User: How does this starting nanobody sit on its target, the transcription modulator YdgT from Pantoea?

Target: MTAHDYLLKFRKVNNSDSLEKLFDHLNYSLTNDIEIINMYRAADHRRAELVSGGRLYDLGCVPKTVWRYVV

Starting nanobody: EVQLVESGGGLVQPGGSLTLSCAASGSILKYIALAWYRQAPGKKRELVAGIRFRYRKEYMDSVKGRFTISRDNAKNSVYLQMNSLRAEDTAVYYCAASRRAGSLNEEGMKYWGQGTLVTVSS

Computed backbone of the complex, before any changes:
Amino acid sequence: MTAHDYLLKFRKVNNSDSLEKLFDHLNYSLTNDIEIINMYRAADHRRAELVSGGRLYDLGCVPKTVWRYVV
Amino acid sequence: EVQLVESGGGLVQPGGSLTLSCAASGSILKYIALAWYRQAPGKKRELVAGIRFRYRKEYMDSVKGRFTISRDNAKNSVYLQMNSLRAEDTAVYYCAASRRAGSLNEEGMKYWGQGTLVTVSS
Repeated sequence: MTAHDYLLKFRKVNNSDSLEKLFDHLNYSLTNDIEIINMYRAADHRRAELVSGGRLYDLGCVPKTVWRYVV
Repeated sequence: EVQLVESGGGLVQPGGSLTLSCAASGSILKYIALAWYRQAPGKKRELVAGIRFRYRKEYMDSVKGRFTISRDNAKNSVYLQMNSLRAEDTAVYYCAASRRAGSLNEEGMKYWGQGTLVTVSS
């Protein structure tokens, strides 16, 4: 799965609690390095969307100012 | 939110070794980036070593071959093994963590320890 594919999975949930539960599940279950990197990039991107009030950004297009609010 | 506590700093002679430890108050599995930084008096804080994506280790040039970063997920701890220490390694060493996938840039590191002093002197 690509980073975009994982982003679509993460976009099915709309709050930080649900996002982190899905992230934790994938983080424990995935063993392929490419899949893990793609999943991490998508999770990080979705964290930024949620701190922006759920605003959707294209992958790689999150403004730099938003990243200050991602915990 | 995670709390990070460094330990293992002290006074050591040139050529000596120290192991720094960073204990996290919770699981470190959520943090995509784990790193050690250091700051000498009057200098900018600088990246020493980091781990991203569970396994991708990075080191500043002057410590390659002498320092080793590692993590223990079961103990929620990060380590910096420092060998062949030099006077220029004298600094306060900080453990840092970030949930971001981006980089080991200081600006992106959201969780910081209080620091542990390493002094390399005769």

Advisor: It has no reliable placement on YdgT. All structures and binding outcomes here are computed predictions, not measurements. Residues are numbered sequentially along each chain, not by an antibody scheme.

User: What does changing the binder's arginine 100 to tyrosine do?

Advisor: Predicted binding is reduced. This CDR3 change trades a positive charge for an aromatic ring, but neither version docks convincingly, so contacts cannot explain the loss.

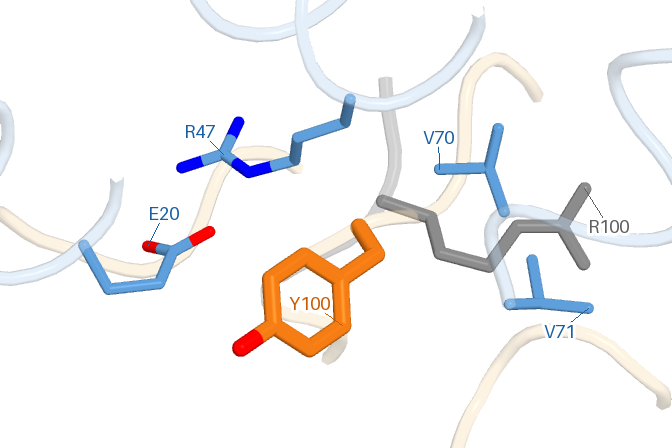
Arginine 100 to tyrosine, overlaid on the mutant's pose, with the old side chain gray, the new orange, and target Glu20, Arg47, Val70 and Val71 blue. Each close-up shows one of several predicted models, with close polar atoms joined by dashes; the text counts only contacts that most of the models share.

User: And arginines 56, 99 and 100 to lysine?

Advisor: The mutant comes out behind the start in the prediction. CDR2 and CDR3 keep their charges with fewer hydrogen-bond donors, and placement stays uncertain.

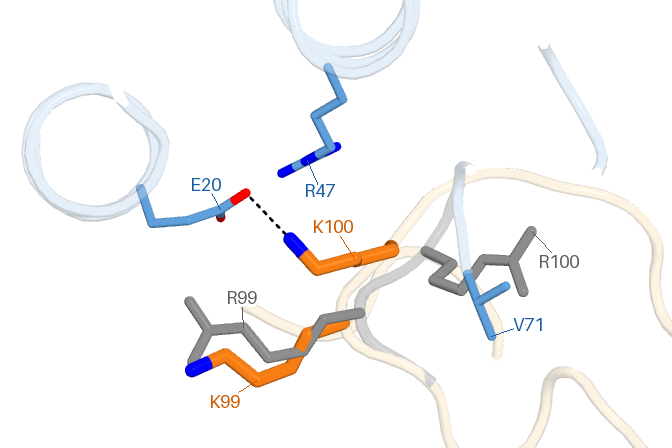
Arginines 99 and 100 to lysine, overlaid, with target Glu20, Arg47 and Val71.

User: Lysine 110 to glutamate?

Advisor: Predicted affinity falls. Reversing this CDR3 charge yields no dependable interface.

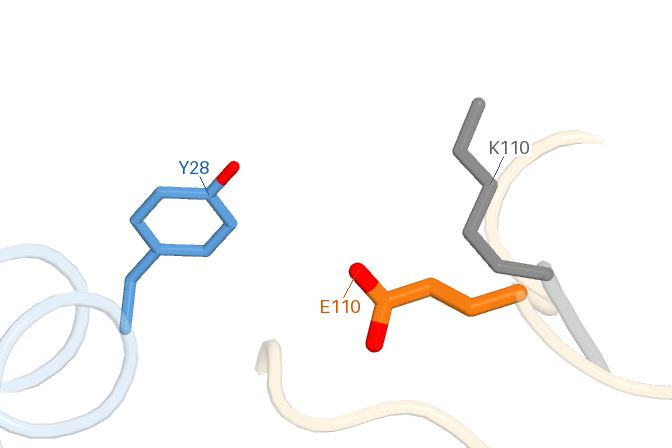
Lysine 110 to glutamate, overlaid, with target Tyr28.

User: What about lysine 110 to arginine?

Advisor: The calculation disfavors it too. Arginine keeps the charge and offers more hydrogen bonds, but the nanobody remains unsettled.

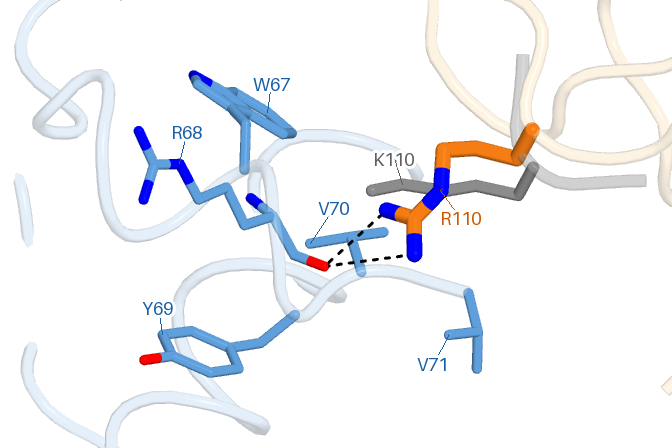
Lysine 110 to arginine, with target Trp67 through Val71.

User: Phenylalanine 53 to asparagine?

Advisor: This is expected to be a weaker binder than the start. CDR2 exchanges a hydrophobic ring for a small amide, with no trustworthy contacts to interpret.

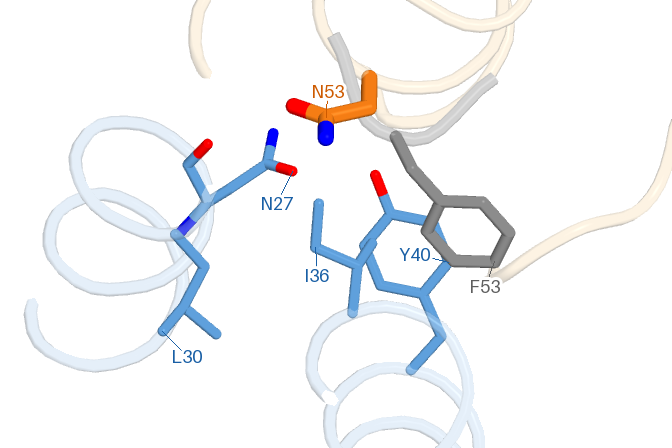
Phenylalanine 53 to asparagine, overlaid, with target Asn27, Leu30, Ile36 and Tyr40.

User: Arginine 99 to tyrosine, arginine 100 to leucine and alanine 101 to glycine?

Advisor: Together they reduce predicted binding. CDR3 sheds two charges and gains flexibility without finding a clear site.

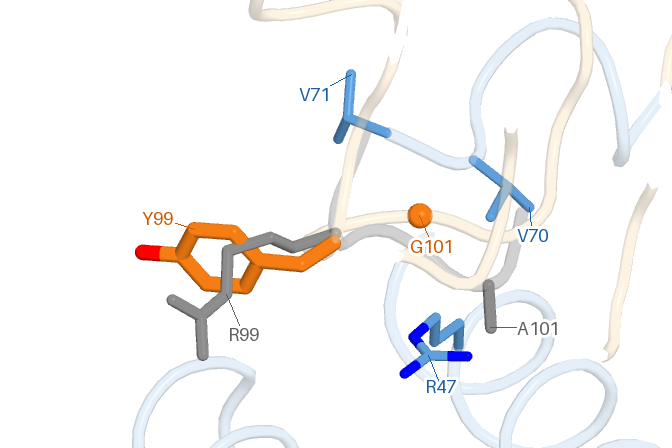
Arginine 99 to tyrosine and alanine 101 to glycine, overlaid, with target Arg47, Val70 and Val71.

User: Arginine 99 to isoleucine, arginine 100 to tyrosine and glycine 102 to histidine?

Advisor: Again, predicted affinity falls. The same charges go and a flexible glycine gives way to a ring, but docking is unresolved.

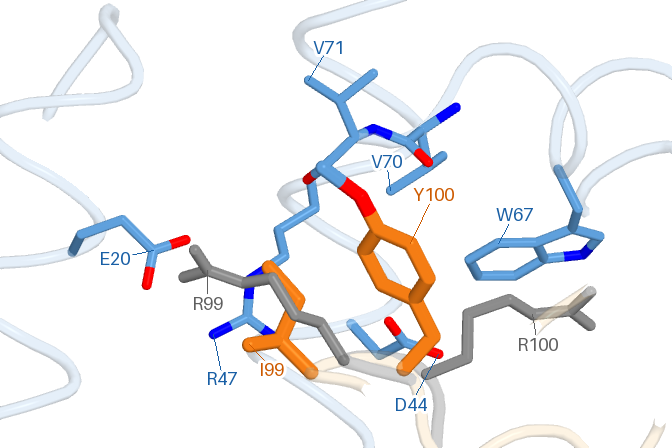
Arginine 99 to isoleucine and arginine 100 to tyrosine, with target Glu20, Asp44, Arg47 and Trp67.

User: Lysine 30 to phenylalanine, isoleucine 32 to tyrosine and phenylalanine 53 to methionine?

Advisor: This mutant is disfavored by the calculation. Two new rings in CDR1 and a flexible side chain in CDR2 give no definite fit.

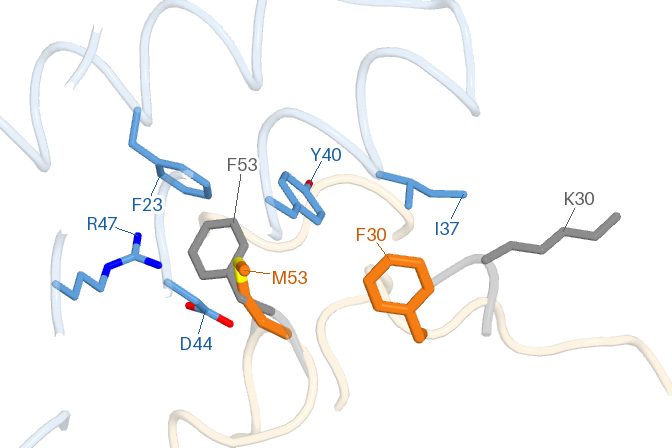
Phenylalanine 53 to methionine and lysine 30 to phenylalanine, overlaid, with target Phe23, Ile37, Tyr40, Asp44 and Arg47.

User: Arginine 100 to lysine by itself?

Advisor: It comes out behind in the prediction. The charge is conserved, and the uncertain structures offer no reason.

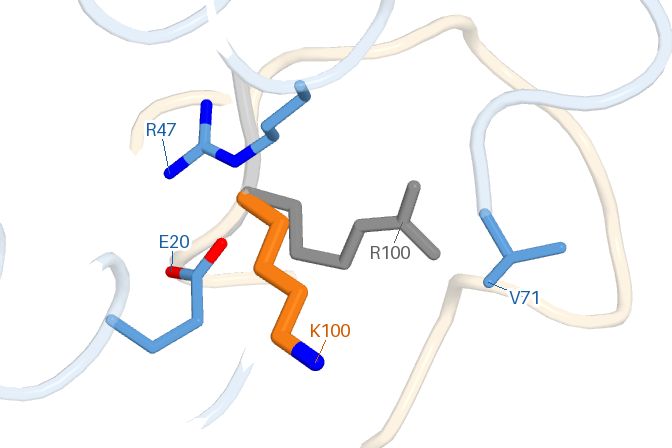
Arginine 100 to lysine, overlaid, with target Glu20, Arg47 and Val71.

User: Lysine 30 to serine, isoleucine 32 to serine and arginine 99 to leucine?

Advisor: Predicted binding is reduced, so the start remains the running best. Small polar residues in CDR1 and a less charged CDR3 leave the orientation in doubt.

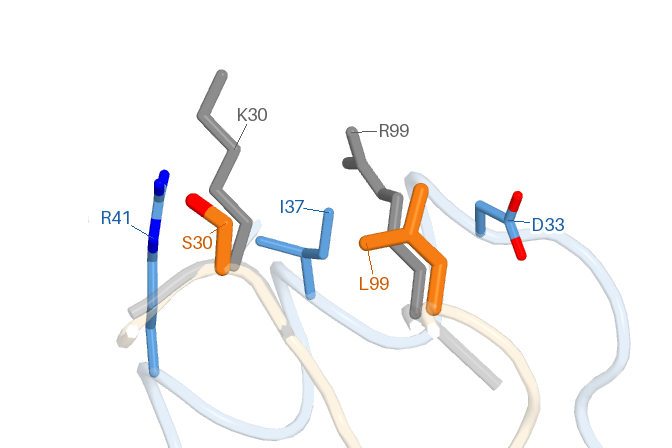
Arginine 99 to leucine and lysine 30 to serine, overlaid, with target Asp33, Ile37 and Arg41.

User: Isoleucine 32 to serine, tyrosine 55 to valine and lysine 110 to arginine?

Advisor: Predicted affinity rises sharply, and this becomes the running best. A defined interface now appears. In CDR1, Ser32 hydrogen-bonds to target Asp44, which an isoleucine side chain cannot do. In CDR2, Val55 rests against target Asp33, Ile36 and Ile37, a largely hydrophobic patch. In CDR3, Arg110 lies against target Arg68 and hydrogen-bonds to the backbone there and at Trp67.

No single change can take the credit. Arg110 alone and Ser32 in another combination are both disfavored, which suggests their value depends on their partners.

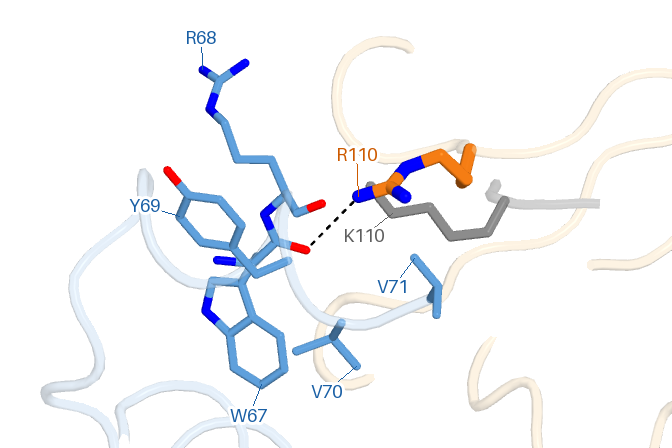
Lysine 110 to arginine, with target Trp67, Arg68, Tyr69, Val70 and Val71.

User: From there, valine 55 to asparagine?

Advisor: The mutant is expected to be a much weaker binder, so valine stays. The well-defined placement disappears, along with the packing against target Asp33, Ile36 and Ile37. A polar amide probably suits those isoleucines poorly. Since the designs with bulky Tyr55 also fail to settle, this position may need something both compact and nonpolar.

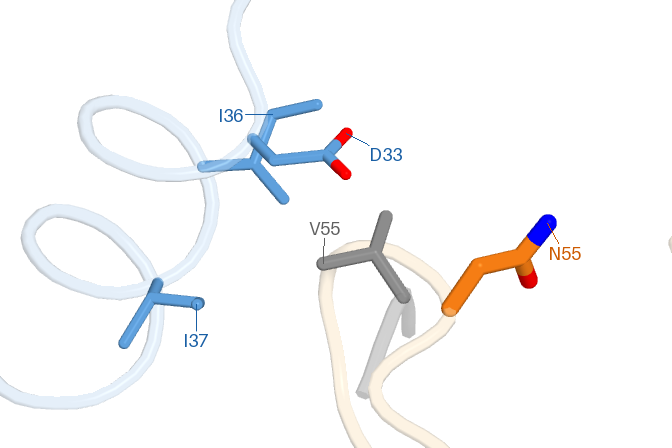
Valine 55 to asparagine, laid onto the earlier pose, with target Asp33, Ile36 and Ile37.

User: Arginine 100 to tyrosine, alanine 101 to tyrosine and glycine 108 to aspartate?

Advisor: Predicted binding is improved, and all three CDR3 changes join the running best. Binder Arg100 lies against target Lys64 and Trp67, bringing two positive charges together; Tyr100 keeps the packing without that repulsion. Where Ala101 meets only target Trp67, Tyr101 also reaches Asp44, His45 and Gly60, hydrogen-bonding to His45 and, through its own backbone, to Asp44. Asp108 forms a salt bridge with target Lys64, whereas glycine has no lasting contact. Elsewhere, binder Arg54 gains a hydrogen bond to the backbone of target Leu30, and binder Arg99 leans on target Arg47.

Better charge matching and broader packing plausibly contribute, though their shares are unknown. Tyr100 is disfavored in the starting design, so context seems to matter.

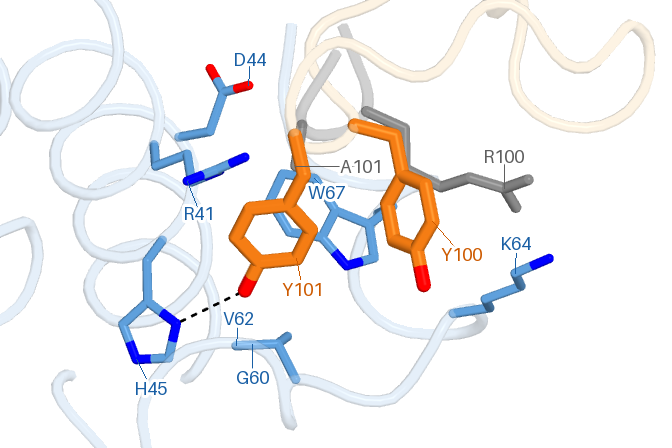
Alanine 101 and arginine 100 to tyrosine, with target Asp44, His45, Gly60, Lys64 and Trp67.

User: Lysine 30 to serine, phenylalanine 53 to tyrosine and glycine 102 to lysine?

Advisor: This comes out far behind in the prediction and is dropped. Binder Lys30 has a backbone hydrogen bond to target Arg47, while Ser30 sits against target Phe23 instead. Tyr53 keeps phenylalanine's contacts with target Ile37, Tyr40 and Arg41. Gly102 only grazes target Asp44, whereas Lys102 meets target Gly60 and bonds to its backbone.

Next door, binder Tyr101 loses both hydrogen bonds and its packing against target His45. The lysine may distort the loop, but the combined changes leave that unproven.

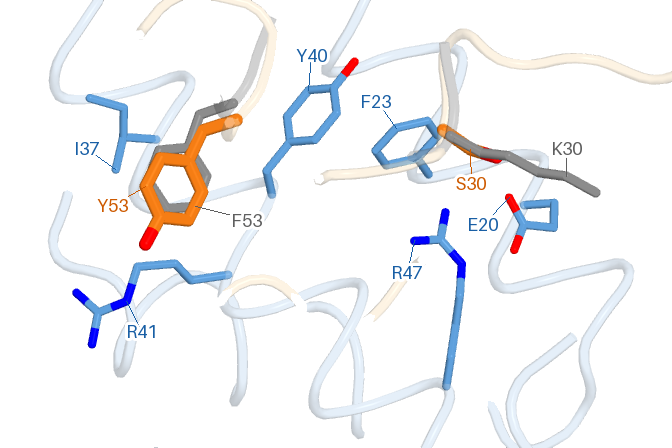
Phenylalanine 53 to tyrosine and lysine 30 to serine, with target Phe23, Ile37, Tyr40, Arg41 and Arg47.

User: Lysine 30 to valine, arginine 54 to valine and tyrosine 100 to tryptophan?

Advisor: Predicted affinity falls steeply, and the running best stands. Val30 loses the backbone bond and merely brushes target Phe23 and Arg47. In CDR2, Val54 still touches target Ile36 and Tyr40 but cannot supply arginine's hydrogen bonds to Asn27 and Leu30. Trp100 keeps contact with target Trp67 but loses Lys64, and binder Val55 slips off target Ile36. All three loops give something up, so the cost may be shared.

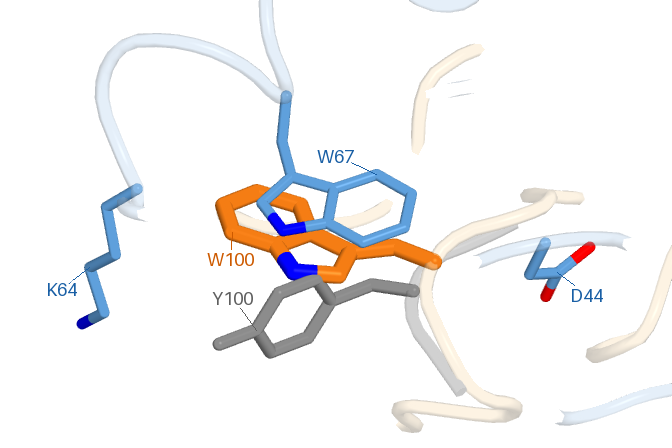
Tyrosine 100 to tryptophan, with target Asp44, Lys64 and Trp67.

User: What about lysine 30 to serine alone?

Advisor: Predicted binding is essentially unchanged, and Lys30 stays. Either residue bonds to target Arg47 through its own backbone, which probably explains the tolerance. The large loss when Ser30 accompanies Tyr53 and Lys102 therefore likely comes from those changes or from the combination.

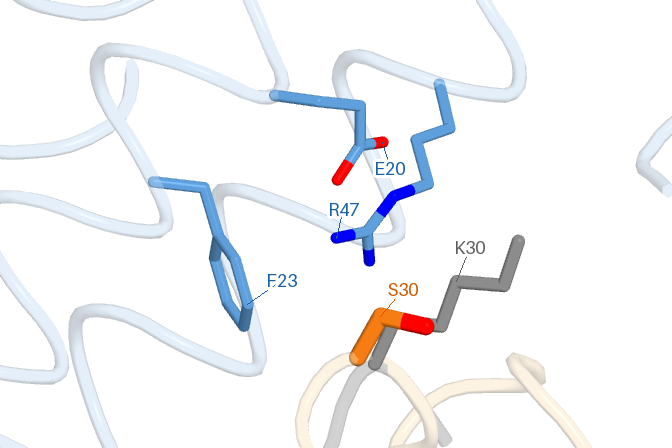
Lysine 30 to serine, with target Glu20, Phe23 and Arg47.

User: Arginine 99 to glutamine?

Advisor: The calculation favors it, making it the running best. In CDR3, Arg99 forms a salt bridge with target Glu20, bonds to the backbone of Val71 and touches Val70, but it also presses against the target's positive Arg47. Gln99 keeps only the Val70 contact. Meanwhile, binder Ser32 gains packing with target Tyr40, binder Tyr101 reaches target Arg41, and the backbone of binder Tyr100 bonds to target Asp44. Binder Arg54 loses its bond to target Leu30.

Relieving the repulsion and letting the loops settle seems to outweigh the lost salt bridge. Earlier mutants with uncharged residues here are disfavored, but they carry other changes and lack a defined interface.

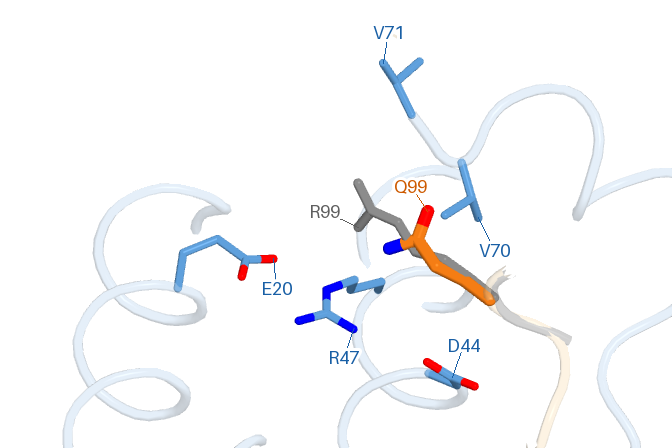
Arginine 99 to glutamine, with target Glu20, Asp44, Arg47, Val70 and Val71.

User: Which design is best overall?

Advisor: The one carrying Ser32, Val55, Gln99, Tyr100, Tyr101, Asp108 and Arg110. It has a confidently modeled interface and is expected to be a much stronger binder than the start.

Final nanobody: EVQLVESGGGLVQPGGSLTLSCAASGSILKYSALAWYRQAPGKKRELVAGIRFRVRKEYMDSVKGRFTISRDNAKNSVYLQMNSLRAEDTAVYYCAASQYYGSLNEEDMRYWGQGTLVTVSS

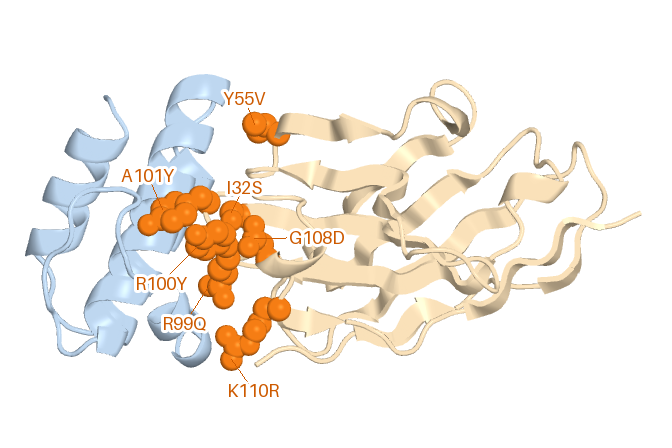
The final complex, with the target pale blue, the binder pale orange and side chains that differ from the start as orange spheres.

User: What does this target want from a binder?

Advisor: The predictions favor hydrophobic CDR2 packing on the target helix bearing Ile36, Ile37 and Tyr40. Compact, nonpolar Val55 has the most direct support, alongside the binder's aromatic Phe53 and an Arg54 that hydrogen-bonds to target Asn27. Target Asp44 takes hydrogen bonds from a small polar Ser32 and the CDR3 backbone.

Around target Lys64 and Trp67, the favored binder has tyrosines at 100 and 101, an acid at 108 and an arginine at 110 to engage the target's backbone, though this evidence comes from grouped changes. Neutral glutamine is preferred to arginine at binder position 99, while position 30 accepts lysine or serine.

The predictions argue against asparagine at binder position 55, positive charge beside target Arg47 and probably Lys64, and combinations that strip the hydrogen bonds from binder Tyr101 or Arg54.